Student: What kind of surface does the binder cover on this target, an SCP2 sterol-binding domain-containing protein from Actinomycetota?

Tutor: A mostly helical patch, where hydrophobic side chains sit among threonines and lysines. Every structure and effect on binding we discuss is a computed estimate, plausible perhaps, but unmeasured.

Student: The target sequence is: MSYLKNEEEVDTYIAEIFRRSMEHPAVGPKLKKAALKMRVDYTDPDTVMMVDMGSSQVLVGEAADEYPWDVALAMTADDGHKFWLGKLNFTVAMTKGKIRTKGPVTELLKLLPLAKPLFAQYEEILREDGRDDLLNVTR

The starting 65-residue minibinder is: SAYEEVLEKLAEILMVAKETGDEEFIEIAIKLFDSFVYGDPDNKPTEEEVEKALKLKKEYKERNS

The predicted pose of the binder on its target:
Amino acid sequence: MSYLKNEEEVDTYIAEIFRRSMEHPAVGPKLKKAALKMRVDYTDPDTVMMVDMGSSQVLVGEAADEYPWDVALAMTADDGHKFWLGKLNFTVAMTKGKIRTKGPVTELLKLLPLAKPLFAQYEEILREDGRDDLLNVTR
Amino acid sequence: SAYEEVLEKLAEILMVAKETGDEEFIEIAIKLFDSFVYGDPDNKPTEEEVEKALKLKKEYKERNS
């Protein structure tokens, strides 16, 4: 069973932490300077997220699928969720093929340190929406 | 900055390691990157591991230049 049930939940939680990251005073300016167009193809549920760091846009669904990108990732939505809970090591997942990549991944890896201060904020997003059920990812 | 330069080099080592498929090189490259990014003292690479990773990166680049 997937943790997130549909595209709406991916948008409400995973896409939301990216929206908040762009407004974060320590993180947002660094993302805007990098100006990457990051595409993520999720499975289970099947949807696409697009993070345009240069224009501070986050899109989910059809609009994201048609959007130009610089770097692309593919993963299960469960792995995306675990990452933002701080429960998935991105470098291990990428090297083992759980997260597949296209394009200049080194540019994305240089931004990875910015994710750690956001893990607690992702938990807060879940708790604020009454979704404490999504915090337990022992699988 | 010096921080950004090191981070870029560690990311390059990680991508080279992934491309080789060498499990030992991959493990060292992950240790290097993650210890620098997350500051995990329990998973810090040894000097021998660092030297090995740099040697393997150099050999790979020479074979593929």

How do they meet?

Tutor: The binder's first helix lies along target Met94, Val105, Thr106, Leu109 and Lys110. Its second runs from target Thr95 past Thr91 to Leu112, Pro113 and Lys116, with binder Asp34 hydrogen-bonding to target Asn89 and Thr91. Each step mutates the baseline, meaning the best binder so far.

Student: What does F33L do in the second helix?

Tutor: It ranks worse, so the baseline stands. Phe33 touches target Thr91, Leu109 and Leu112, whereas leucine reaches only Leu109. The first helix also rearranges its contacts, gaining a salt bridge from Glu4 to target Lys110 while Ala11 leaves target Leu109. Leucine is probably too small to span the ring's site.

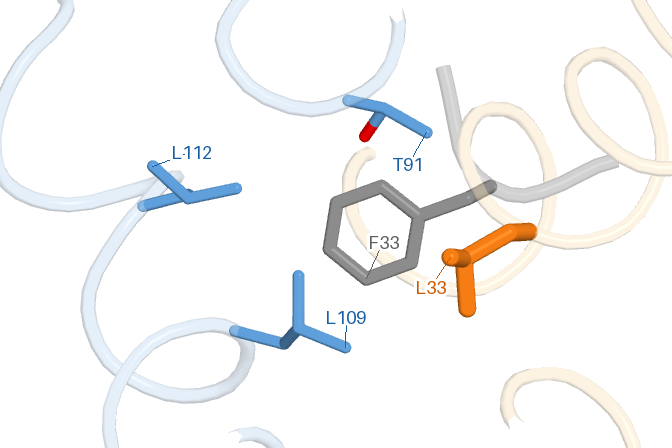
F33L near target Thr91, Leu109 and Leu112, with the old side chain gray, the new one orange and target residues blue. Throughout, dashed lines are the polar contacts of just the one model drawn; the text counts only contacts that most of the models share.

Student: And L14R, in the first helix?

Tutor: Computed binding goes down sharply, and we keep leucine. It nestles against target Thr91, Met94 and Leu109, while the arginine variant cannot be placed reliably. A charge is presumably costly to bury among those largely nonpolar groups.

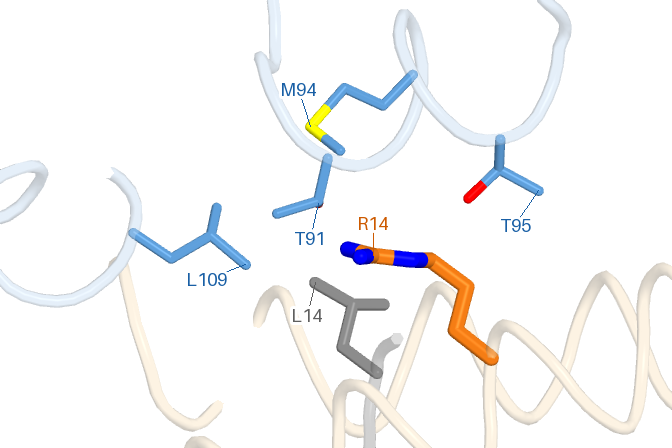
L14R with target Thr91, Met94, Thr95 and Leu109.

Student: What about E8D/L14M/M15I?

Tutor: The set ranks worse and is dropped. Asp8 stays against target Lys110 and adds a salt bridge, but both Met14 and Ile15 lack the contact their predecessors make with target Met94. Uncovering that methionine may outweigh the new charge pair, though the mutations cannot be judged separately.

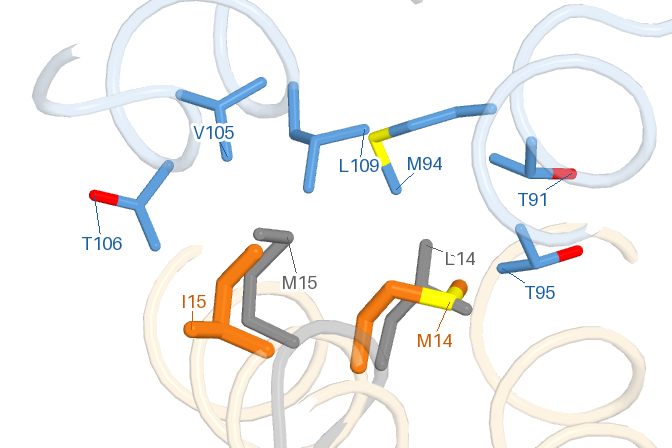
L14M and M15I beside target Thr91, Met94, Thr95, Val105, Thr106 and Leu109.

Student: How does E8R/M15K/K18Y fare?

Tutor: It is predicted to be very damaging and goes no further. In the baseline, Glu8 meets target Lys110, Met15 lies across target Met94, Val105, Thr106 and Leu109, and Lys18 touches target Met94 and Thr95. The variant has no dependable binding geometry. Like charges near Lys110, or a lysine in methionine's greasy site, could be responsible, and the tyrosine may contribute too.

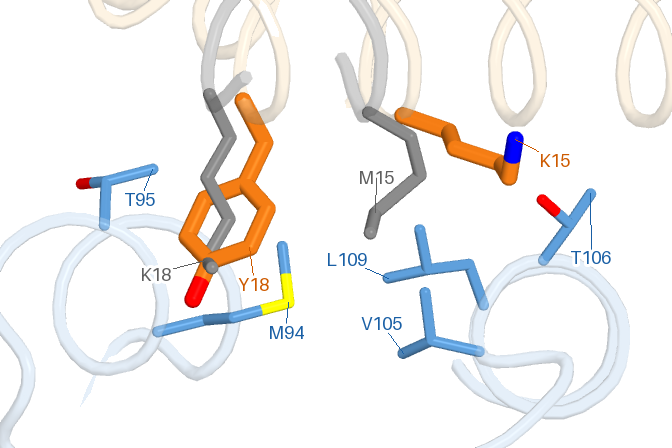
M15K and K18Y with target Met94, Thr95, Val105, Thr106 and Leu109.

Student: What happens with E8N/E12D/I30M?

Tutor: Computed binding goes down, leaving the baseline unchanged. Asn8 still meets target Lys110, and position 12 only grazes target Thr106 either way. Met30 keeps isoleucine's contacts with target Val92 and Thr95 and adds Thr91, while binder Tyr38 picks up target Leu112. These contacts do not explain the decline.

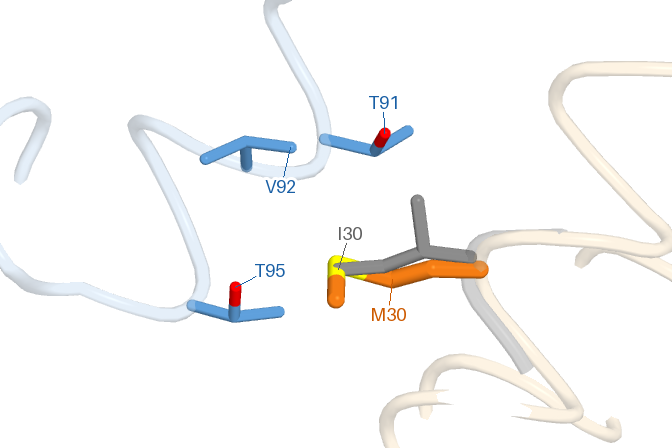
I30M beside target Thr91, Val92 and Thr95.

Student: And L7M/L14V?

Tutor: This pair ranks worse and is set aside. Leu7 normally rests against target Lys110 and Pro113, but the variant's placement is too uncertain to read new contacts. Valine is shorter than Leu14 and less comfortable in a helix, which might matter, although the methionine could share responsibility.

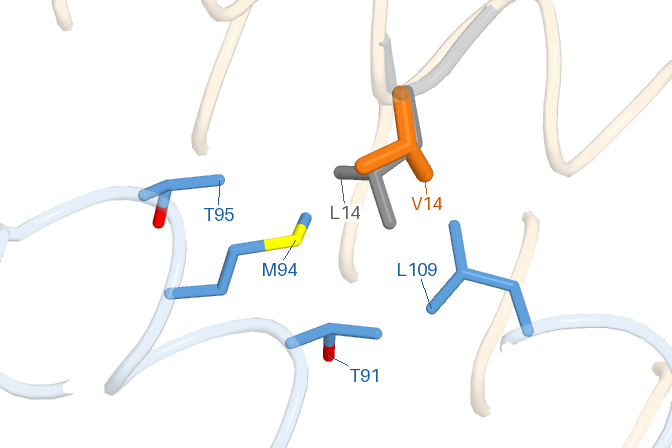
L14V with target Thr91, Met94, Thr95 and Leu109.

Student: What does Y38M do?

Tutor: It is predicted to be tolerated, ranking about the same, so tyrosine stays. The ring's contact with target Lys116 gives way to a backbone hydrogen bond with that residue. Apparently tyrosine supplies little here that cannot be replaced.

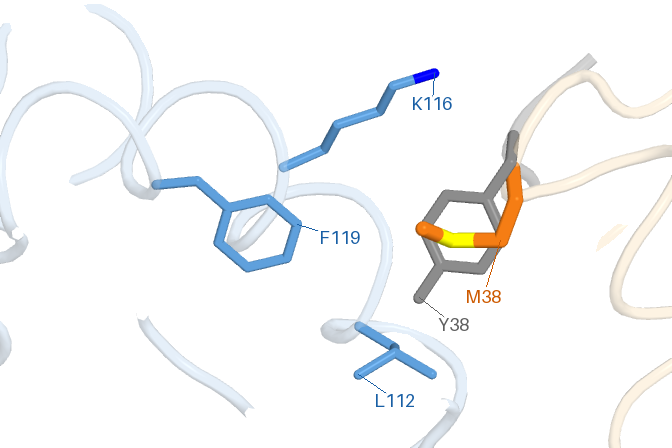
Y38M near target Leu112, Lys116 and Phe119.

Student: And Y38W?

Tutor: Computed binding goes up, and this becomes the baseline. Tryptophan keeps the contact with target Lys116 and extends to Leu112 and Phe119. Its broad double ring probably covers hydrophobic surface that tyrosine and methionine leave open.

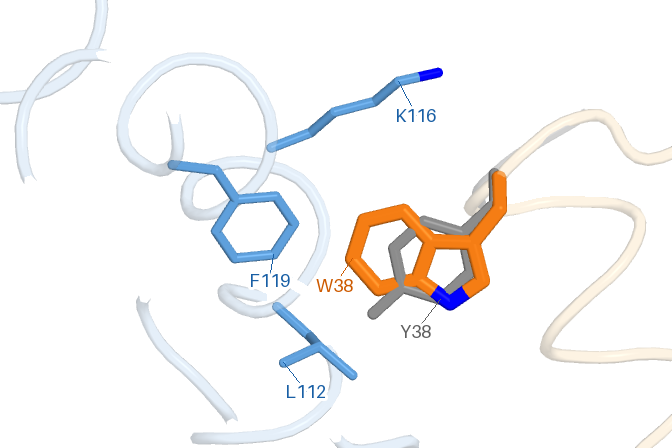
Y38W near target Leu112, Lys116 and Phe119.

Student: What about L14E?

Tutor: It ranks far worse, so Leu14 remains. With glutamate facing the site formed by target Thr91, Met94 and Leu109, no trustworthy arrangement emerges. Since arginine also fares badly, the likely problem is burying a charge of either sign.

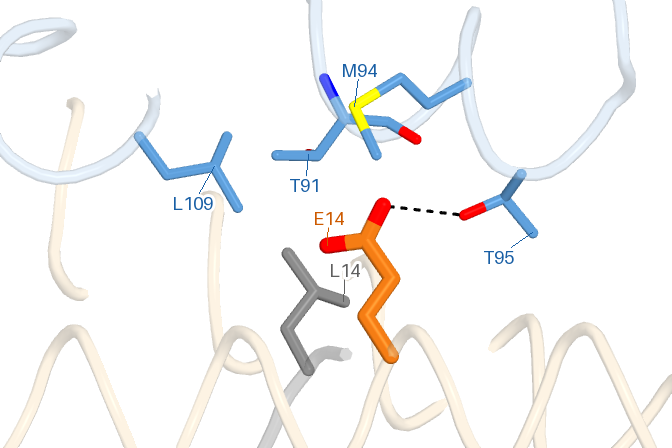
L14E with target Thr91, Met94, Thr95 and Leu109.

Student: How does F33Y fare?

Tutor: The mutation is predicted to be advantageous and joins Trp38 in the baseline. Tyrosine preserves the ring's contacts with target Thr91, Leu109 and Leu112, and its hydroxyl can account for a new hydrogen bond to the backbone of Leu109. Binder Ile30 also gains target Thr91. The benefit plausibly comes from adding a well-placed polar bond while keeping the coverage that leucine loses.

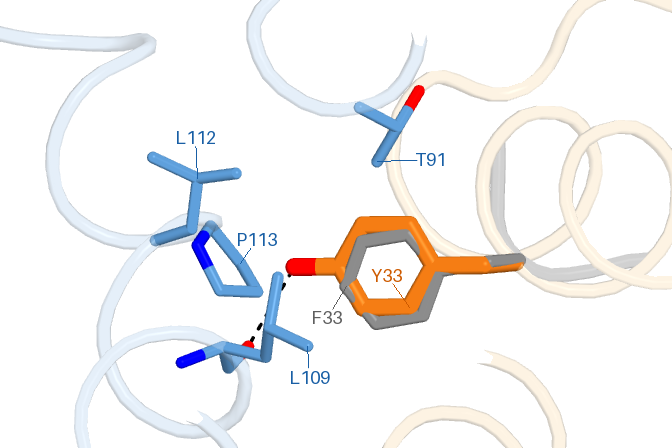
F33Y among target Thr91, Leu109, Leu112 and Pro113.

Student: What does I26F do?

Tutor: Computed binding goes down steeply, and isoleucine is retained. Ile26 sits against target Thr95, whereas the phenylalanine variant yields no reliable complex. The rigid ring may be too bulky for that spot or disturb the binder's own packing.

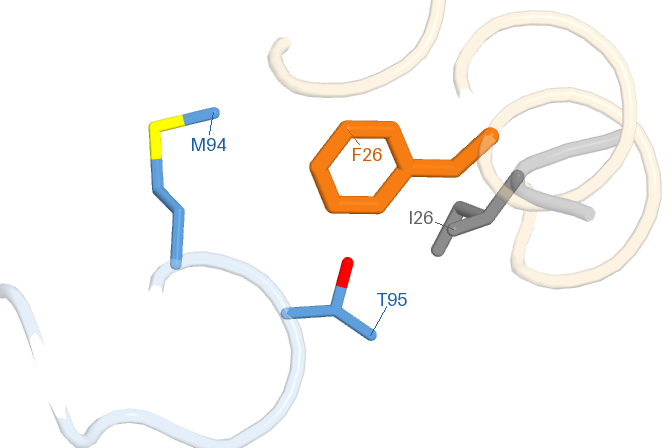
I26F beside target Met94 and Thr95.

Student: And Y33E?

Tutor: It ranks much worse, so we keep Tyr33. Glutamate abandons target Leu109 and Leu112 for Asn89 and Phe90, hydrogen-bonding to Thr91 and to the backbone of Phe90 and Thr91. The binder shifts: Trp38 gains target Phe83 and a backbone hydrogen bond to Lys116, while Glu8, Met15 and Lys18 lose target Lys110, Met94 and Thr95, respectively. The new bonds seem a poor trade for an aromatic ring against the leucines.

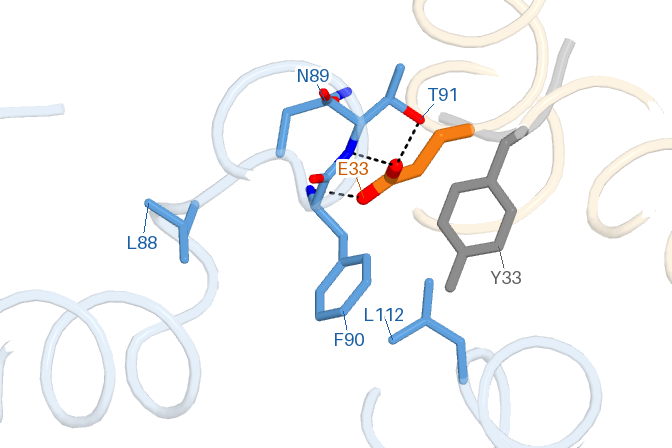
Y33E, with the old binder laid onto the new pose, near target Leu88, Asn89, Phe90, Thr91 and Leu112.

Student: What happens with V6T/L10Y?

Tutor: The pair ranks better and is carried forward. Neither first-helix position touches the target consistently, before or after. Elsewhere, binder Glu8 gains a salt bridge to target Lys110, and Ala11 loses a contact with target Thr106. An indirect effect on how the helix sits is possible, but neither mutation can be singled out.

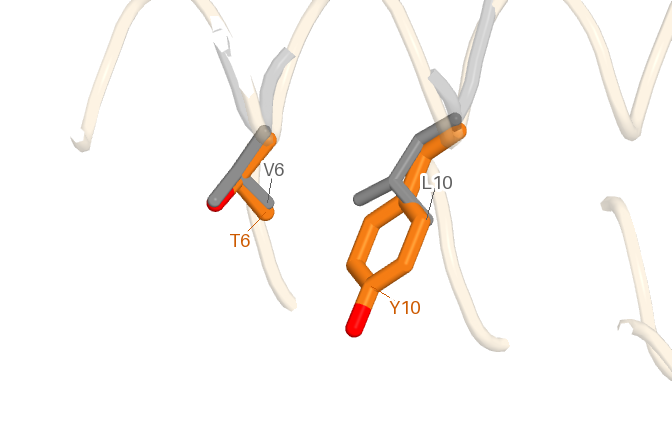
V6T and L10Y, with no target residue close enough to be drawn.

Student: And K9L/L54V/K57Y?

Tutor: Computed binding goes up, and all three enter the baseline. Position 9 is in the first helix and the others are in the third, with no steady target contact in either version. The contacts offer no explanation, and better packing within the binder is only a guess.

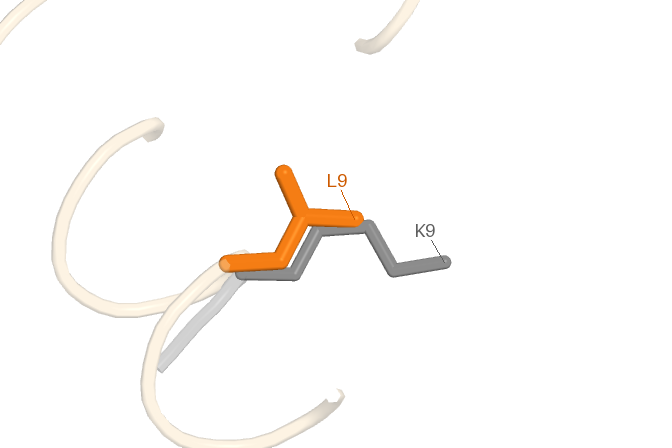
K9L, with no target residue near enough to appear.

Student: What does E8A do?

Tutor: Computed binding is essentially unchanged, and Glu8 stays. Alanine still touches target Lys110, which suggests that the negative charge contributes little here.

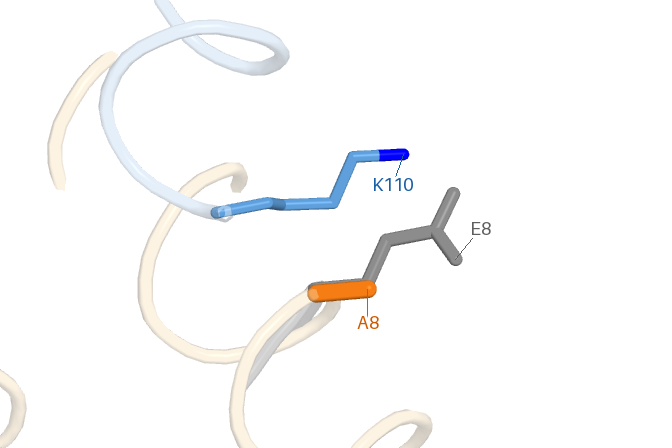
E8A beside target Lys110.

Student: How about L7F/I30V/D34A?

Tutor: Together they are predicted to be severely damaging, and none is kept. The variant's position on the target is unclear. The set enlarges Leu7 beside target Lys110 and Pro113, shortens Ile30 against target Thr91, Val92 and Thr95, and removes the Asp34 carboxylate that bonds to target Asn89 and Thr91. Losing that polar anchor is a plausible cause, but it is not tested alone.

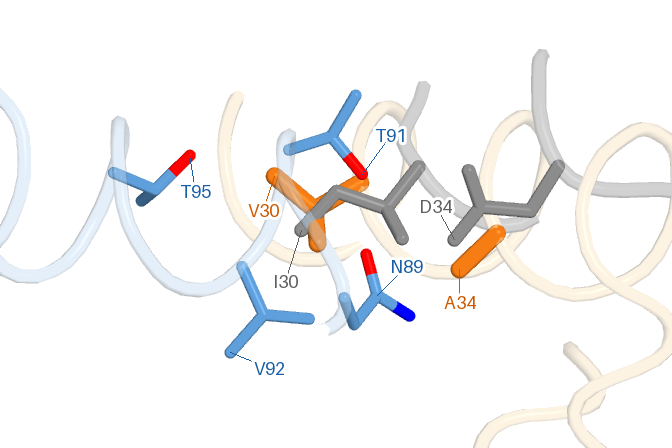
I30V and D34A with target Asn89, Thr91, Val92 and Thr95.

Student: What about L7D?

Tutor: It ranks worse, and the baseline holds. Aspartate keeps leucine's contact with target Lys110 but loses Pro113. Binder Leu14, Tyr33 and Asp34 also lose their packing against target Leu109, Leu112 and Thr91, respectively. Leucine's fit against the proline may help seat both helices, something a short acid seems unable to do even beside a lysine.

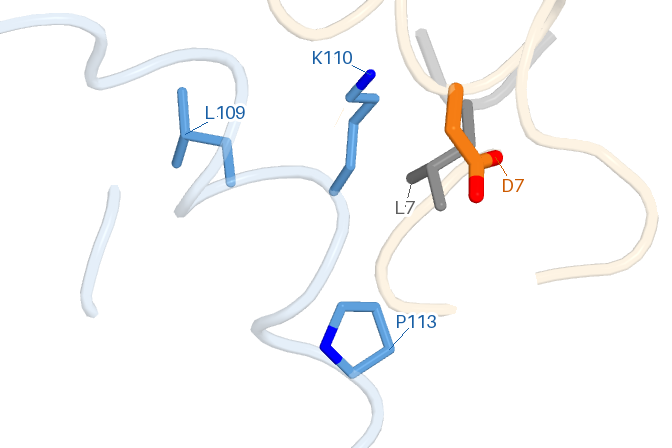
L7D near target Leu109, Lys110 and Pro113.

Student: And L14H?

Tutor: Computed binding goes down a long way, so leucine stays. Histidine touches the same target residues, Thr91, Met94 and Leu109, yet binder Met15, Ile30 and Asp34 lose packing against target Met94, Thr95 and Thr91, respectively. A flat, polar ring probably fits this site poorly and unsettles its neighbors.

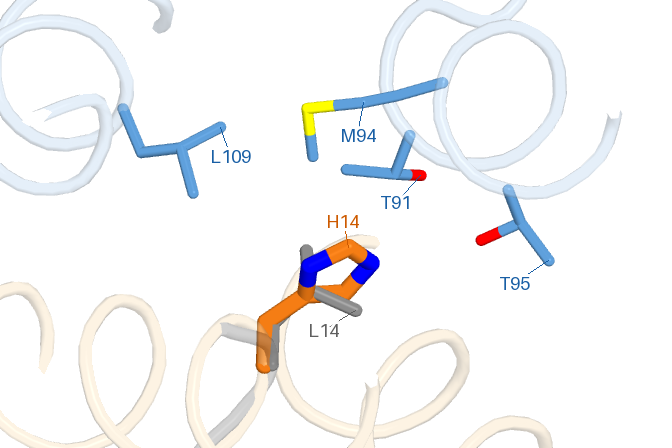
L14H with target Thr91, Met94, Thr95 and Leu109.

Student: Which design comes out best overall?

Tutor: The one carrying V6T/K9L/L10Y/F33Y/Y38W/L54V/K57Y. It ranks far better than the start, and its interface is predicted with confidence.

Its sequence is: SAYEETLELYAEILMVAKETGDEEFIEIAIKLYDSFVWGDPDNKPTEEEVEKAVKLYKEYKERNS

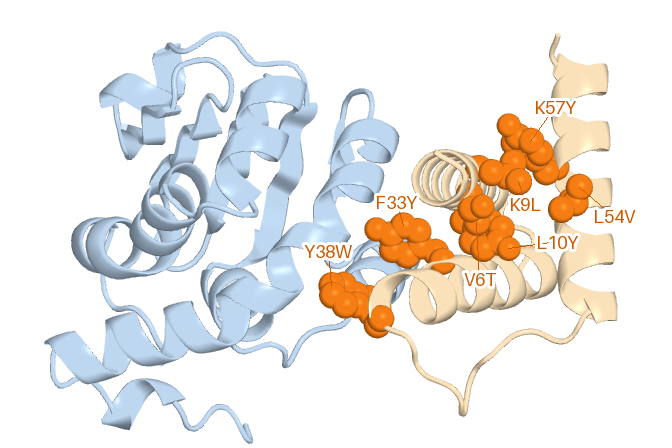
The whole final complex, with the target pale blue, the binder pale orange and side chains that differ from the start as orange spheres.

Student: So what does this target want from a binder?

Tutor: The predictions favor a hydrophobic center with aromatics in particular places. Binder position 14 prefers leucine against target Thr91, Met94 and Leu109. Position 33 prefers tyrosine, covering target Thr91, Leu109 and Leu112 while bonding to the backbone of Leu109. Position 38 benefits from tryptophan reaching target Leu112, Lys116 and Phe119.

Around these, the predictions support keeping binder Leu7 against target Pro113 and Ile26 against target Thr95. Binder Met15, Lys18, Ile30 and the hydrogen-bonding Asp34 also look worth keeping, although they are only changed alongside other residues. Position 8 tolerates losing its charge, and mutations away from the interface can help for reasons that remain unclear.

The predictions argue against charged or polar side chains at 14, a smaller or acidic residue at 33, aspartate at 7 and phenylalanine at 26. An added salt bridge or hydrogen bond does not appear to be worth giving up the hydrophobic fit.